Client: The target is the phosphocarrier protein HPr from a gammaproteobacterium: MSEPMVIRHCCKIVNNHGLHTRSAAAIVELAKRFQCSIVLSSDKGESDATDMLRLMLLEASIDKEICIEASGEGAKEAVIAMTELIETGFGE

The starting nanobody, numbered sequentially, is: QVQLQESGGGSVQAGGSLTLSCAASGYTDSIDVMGWFRQAPGKENEGVAAIGYTGRVTTYADSVKGRFTISRDNAKDTVYLRMNSLKPEDTAIYYCASQDKKVWSYDEYDYWGQGTQVTVSS

The predicted pose of the binder on its target:
């Protein structure tokens, strides 16, 4: 039985192409490994981590801040994993 | 330094509703995840609800799920707890709390209000 917790962390886009079709797909695939609710946001809006179209609407280019919020089972692990994916440039 | 001030507490009969507010002031740029906690007489402090910065991610203790709603208005640096279908066991001092955005601490809230009393009578 867990306490009501929300985990949030903000990091920066480091790859030249930023958040685009391939990197958005990587986010979606990572999110599927977790059973928690995950939301990403930028100064342009927010998106569920499984919503490919809205992820690309975040318009996250290099040096832009992206924030991750999650709640539910595995939320801390999900935020850590998402942070790592973003900070390594989506493997690019 | 951040100050949190709760309001909206009071007495209500079982089945009634109350909405609590918590206004943040001071260095509010450090405000991030916010939550509500409560402590009944003779009991330990327990988490009631939490909300992420975007307002999209919320979570609730099982005992209040479906009856309470947490929300926030970042333009006013204020978080709310709408409490419906109140029961005598909801009687407690309710505390607003906030995490500091620069402290990545899984379970810790850094700023606390002084509390507001909610009393639910039969």

Consultant: Every structure, and every gain, loss or tie I describe, is a computed estimate rather than a measurement.

Client: The binder's Y53, in CDR2, rests against target R8 and makes a backbone hydrogen bond to E69. Its Y106, in CDR3, touches target I7 and K76. Y53->N/Y106->R would impair recognition. True?

Consultant: True, predicted recognition is greatly impaired. No reliable bound arrangement emerges. Losing two aromatic rings may be costly, but I cannot separate their effects.

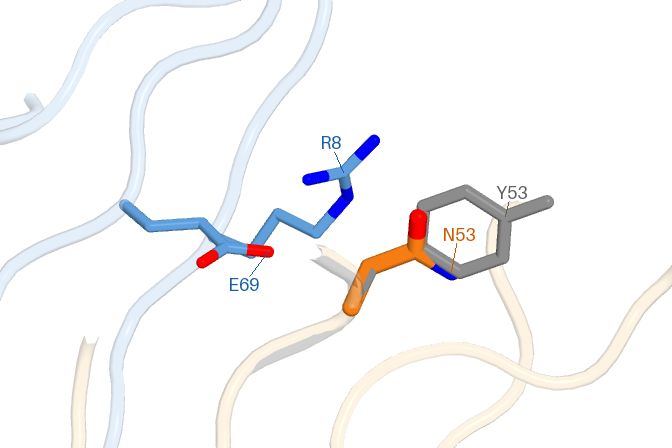
Y53->N near target R8 and E69, with the old side chain gray, the new one orange and target residues blue. Dashes in these pictures mark polar contacts in a single prediction; only those that persist from model to model count as bonds in the text.

Client: Binder G52, in CDR2, only grazes target V6 and E69. Does G52->A tend to improve or spoil binding?

Consultant: It tends to spoil predicted binding, and the complex becomes uncertain. Perhaps the loop needs glycine's flexibility or has no room for a side chain.

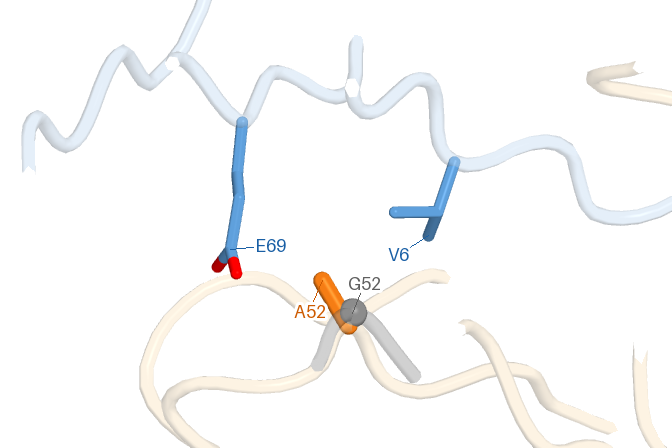
G52->A near target V6 and E69.

Client: Binder T59, in CDR2, contacts target P4, M5 and S71, while D107 in CDR3 touches M5. Does T59->M/D107->I make the association less stable?

Consultant: Yes, much less stable in the predictions, with no dependable docking. Both substitutions replace polar groups with hydrophobic ones, and either could be responsible.

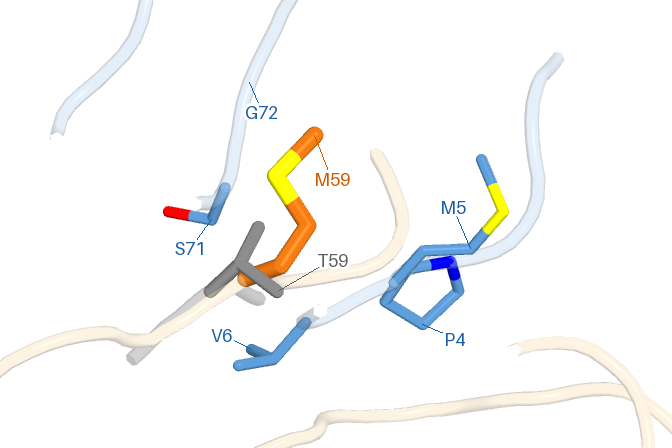
T59->M near target P4, M5, V6, S71 and G72.

Client: Binder Y109, in CDR3, barely reaches target P4. Estimate whether Y109->F improves, impairs or maintains binding.

Consultant: It likely impairs computed binding, leaving the binder's placement unresolved. Only a hydroxyl is removed, and that faint contact does not explain the loss.

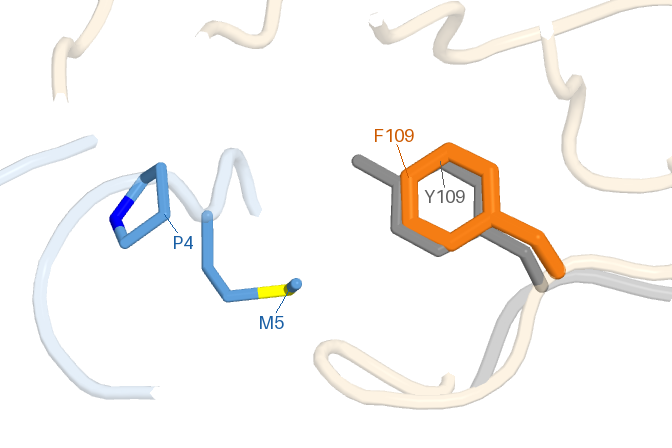
Y109->F near target P4 and M5.

Client: Binder V57, in CDR2, nestles among target V6, V39, E69, A70 and S71. W104, in CDR3, lies against target H9 and I80. Should V57->A/W104->R bind worse than the parent sequence?

Consultant: Yes, it is predicted to bind far worse, and no convincing complex forms. The mutant probably gives up hydrophobic packing at two sites, though their shares are unknown.

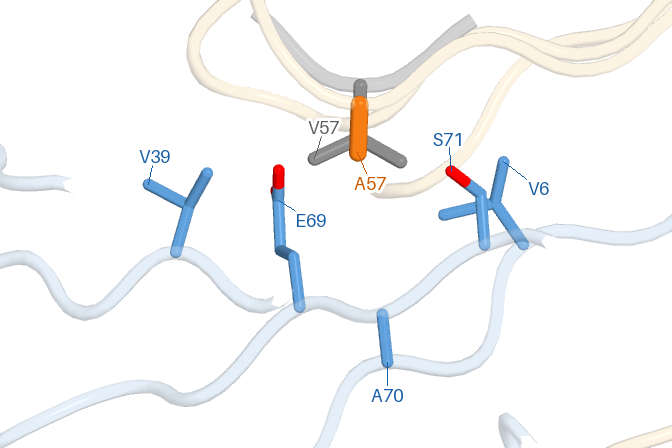
V57->A near target V6, V39, E69, A70 and S71.

Client: At that same valine, V57->I would impair recognition. True?

Consultant: Not true; predicted recognition improves. Isoleucine keeps all of valine's partners and adds target S37, so its extra carbon probably fills spare room against the target's strands. This mutant becomes the parent sequence.

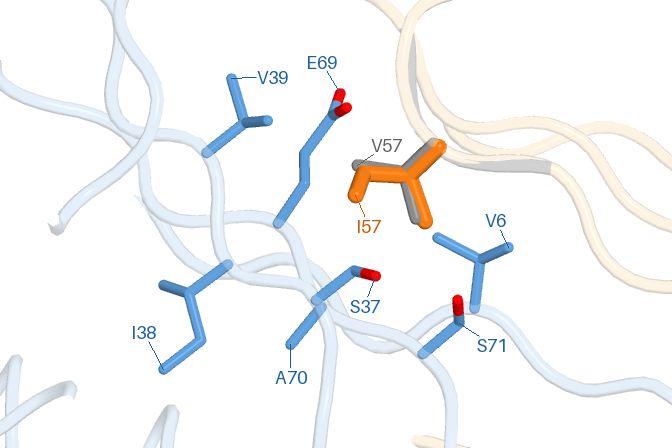
V57->I near target V6, S37, I38, V39, E69, A70 and S71.

Client: Binder G52 skims target V6 and E69, and Y106 now contacts I7, K76 and I80. Does G52->H/Y106->K tend to help or spoil binding?

Consultant: It tends to spoil it badly in the model, which finds no trustworthy arrangement. Even alanine was unfavorable at 52, and lysine might be repelled by target K76, but neither effect is isolated.

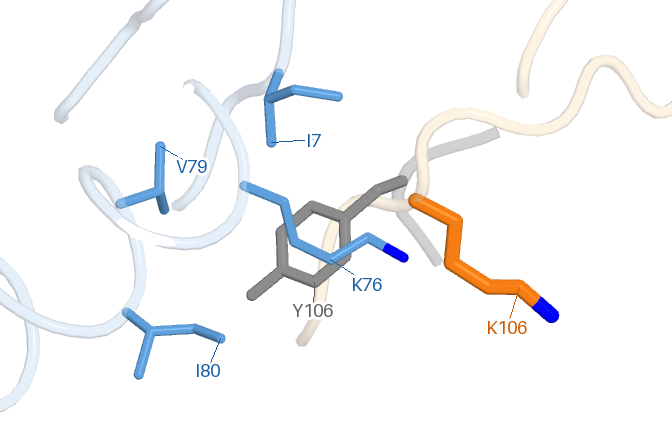
Y106->K near target I7, K76, V79 and I80.

Client: Binder I51, in CDR2, hardly touches target V6. Does I51->Y make the association less stable?

Consultant: Yes, it is expected to be less stable. The tyrosine finds no consistent partner, and binder I57 loses contact with target S71. The bulky ring may distort the loop.

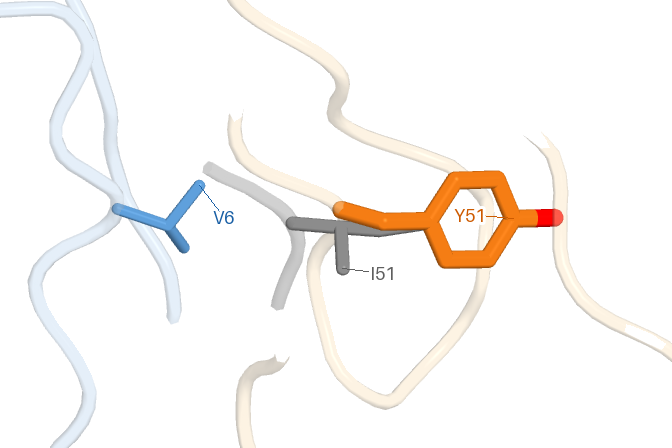
I51->Y near target V6.

Client: In CDR3, binder K101 brushes target E65, and Y106 sits against I7, K76 and I80. Estimate the effect of K101->R/Y106->W on binding.

Consultant: It likely improves modelled binding. Tryptophan adds target V79, plausibly covering more of the helix's hydrophobic surface. Arginine forms a salt bridge with E65 but approaches the similarly charged R8. Neither earns sole credit, and both enter the parent sequence.

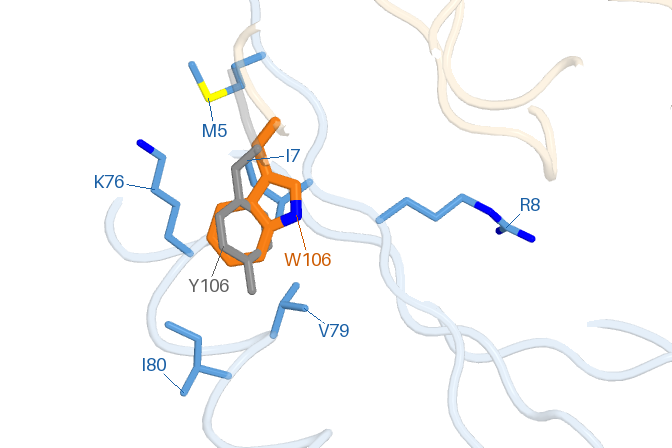
Y106->W near target M5, I7, R8, K76, V79 and I80.

Client: Binder I57 fills its site around target V6 and V39, while neighboring T58 grazes S71. Should I57->S/T58->D bind worse than the parent sequence?

Consultant: Yes, far worse by prediction. Serine hydrogen-bonds to target E69 but loses every other partner, and aspartate still only grazes S71. Lost packing seems the likeliest cause, consistent with the other substitutions at 57.

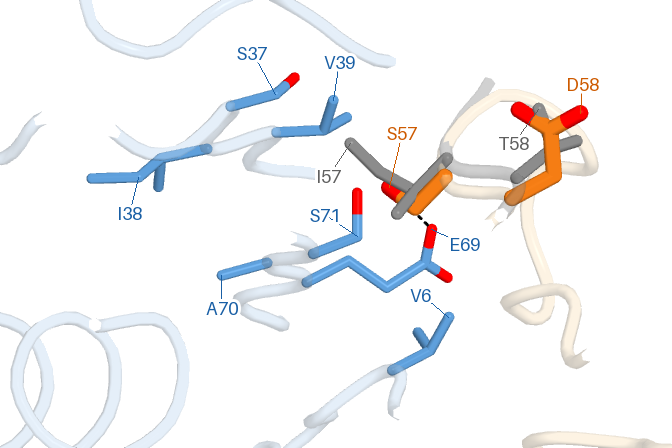
I57->S/T58->D near target V6, S37, I38, V39, E69, A70 and S71.

Client: Binder D32, in CDR1, forms a salt bridge with target R8. T54, in CDR2, touches target E46 and hydrogen-bonds to E69. D32->R/T54->D would impair recognition. True?

Consultant: True, computed recognition falls sharply. The salt bridge and those hydrogen bonds disappear. Arginine now faces R8 and aspartate faces E46, so charge repulsion probably adds to the damage.

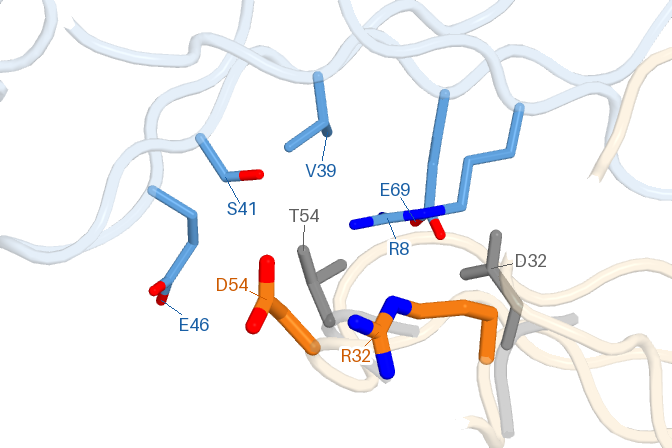
D32->R/T54->D near target R8, V39, S41, E46 and E69.

Client: Binder I51 has slight contact with target V6, and R56, in CDR2, lies across V39 and E46. Does I51->V/R56->H tend to improve or spoil binding?

Consultant: It tends to spoil predicted binding severely. Valine still skims V6, while histidine hydrogen-bonds to E46 but loses V39. Arginine's reach and charge may suit this acidic area better, although valine could also matter.

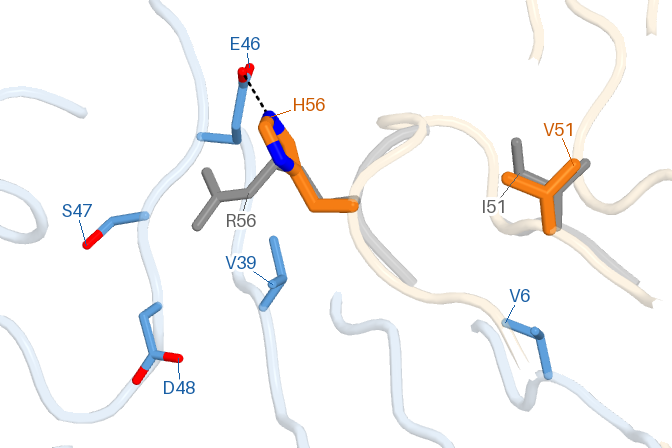
I51->V/R56->H near target V6, V39, E46, S47 and D48.

Client: Binder D32 pairs with target R8, and W106 covers I7, K76, V79 and I80. Does D32->Y/W106->I make the association less stable?

Consultant: Yes, the modelled association is much less stable. Tyrosine touches R8 without a salt bridge, and isoleucine keeps only I7 and K76. Binder W104 picks up V79, but T54 loses its backbone hydrogen bond to E69. Both mutants lacking D32 fare badly, suggesting its charge matters, though neither tests it alone.

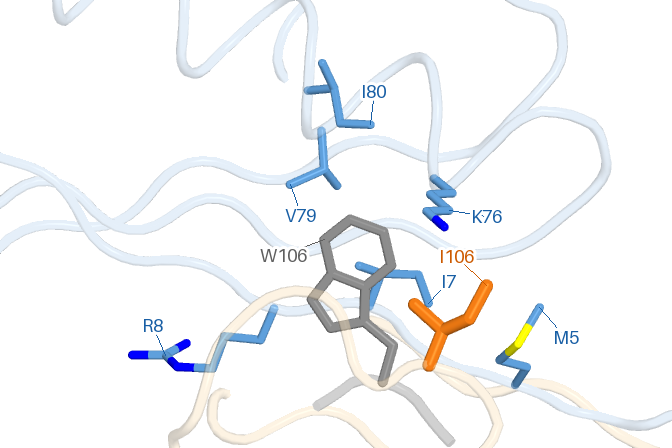
W106->I near target M5, I7, R8, K76, V79 and I80.

Client: Binder V33, in CDR1, contacts target V6 and R8. Estimate what V33->I does to binding.

Consultant: It likely impairs binding in the model. Isoleucine keeps both partners, while binder W104 gains target V79 and T54 loses its packing against E69. The extra carbon may nudge an already snug interface out of place.

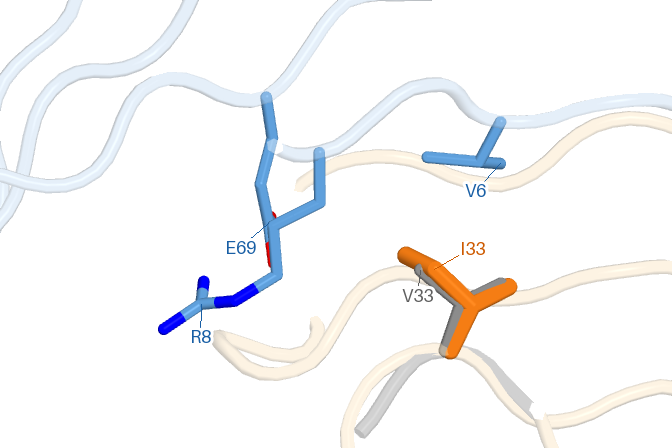
V33->I near target V6, R8 and E69.

Client: Binder T59 touches target P4 and M5, and R101 pairs with E65 while sitting near R8. Should T59->D/R101->Q bind worse than the parent sequence?

Consultant: No, it is predicted to bind better. Aspartate keeps P4 and hydrogen-bonds to M5's backbone. Glutamine makes no lasting contact, shedding both the salt bridge and the nearby like charge. Binder A50 gains target V6, A61 gains P4, and T58 forms a backbone hydrogen bond to S71. Closer seating and less repulsion could both contribute. The parent sequence takes both substitutions.

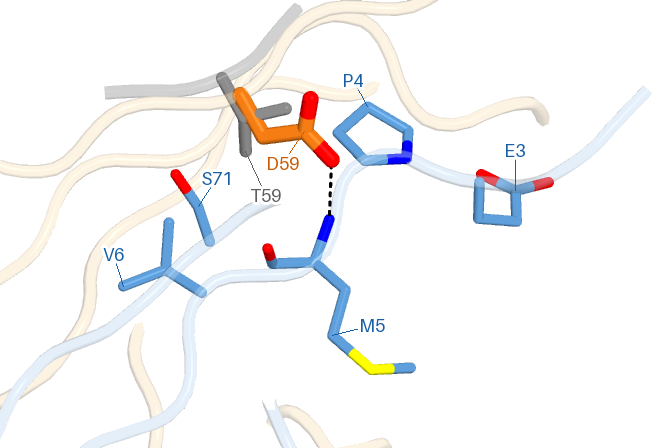
T59->D near target E3, P4, M5, V6 and S71.

Client: Binder Y53 contacts target R8 and E69. W106 covers I7, K76, V79 and I80 and now hydrogen-bonds to R8's backbone. Y53->R/W106->L would impair recognition. True?

Consultant: Not true; predicted recognition stays about level. Arginine keeps tyrosine's contacts despite sharing R8's charge, while leucine retains only I7 and K76. Binder A61 loses P4, but R56 gains a salt bridge with target E46, which may compensate. The parent sequence stays unchanged.

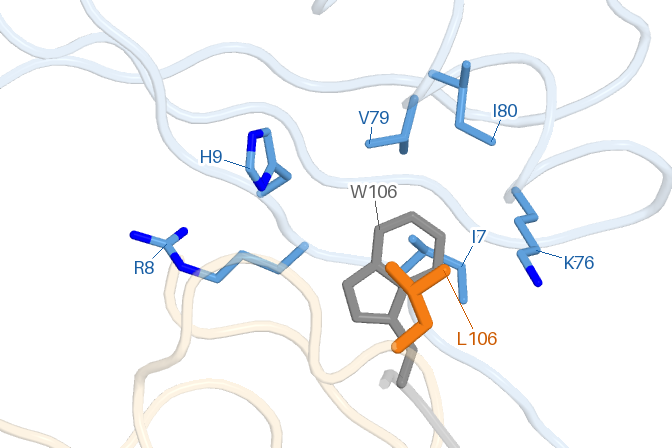
W106->L near target I7, R8, H9, K76, V79 and I80.

Client: Which design is best overall?

Consultant: The one carrying V57->I/T59->D/K101->Q/Y106->W, predicted to bind far better than the start, with a confidently modelled interface: QVQLQESGGGSVQAGGSLTLSCAASGYTDSIDVMGWFRQAPGKENEGVAAIGYTGRITDYADSVKGRFTISRDNAKDTVYLRMNSLKPEDTAIYYCASQDQKVWSWDEYDYWGQGTQVTVSS

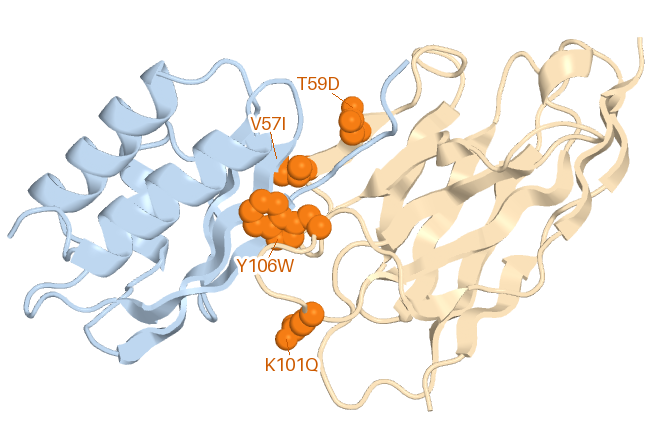
The final complex, with the target pale blue, the binder pale orange and side chains that differ from the start as orange spheres.

Client: What does this target want from a binder?

Consultant: The predictions favor isoleucine at binder position 57, filling the site around target V6, S37 and V39. They favor tryptophans at 104 and 106 against the helix bearing I80, although a mutant with leucine at 106 holds level.

Among polar contacts, they favor D32 opposite target R8, T54 bonded to E69, R56 near E46 and D48, and D59 bonded to M5's backbone, with neutral glutamine at 101. Position 53 accommodates tyrosine or arginine against R8. These preferences come from paired substitutions, so they are less certain.

Single substitutions argue for keeping the binder's V33, I51, G52 and Y109, even though the last three hardly touch the target. The predictions also disfavor small residues at 57, positive charge at 32, 104 or 106, and negative charge at 54, though each was tried only alongside another change.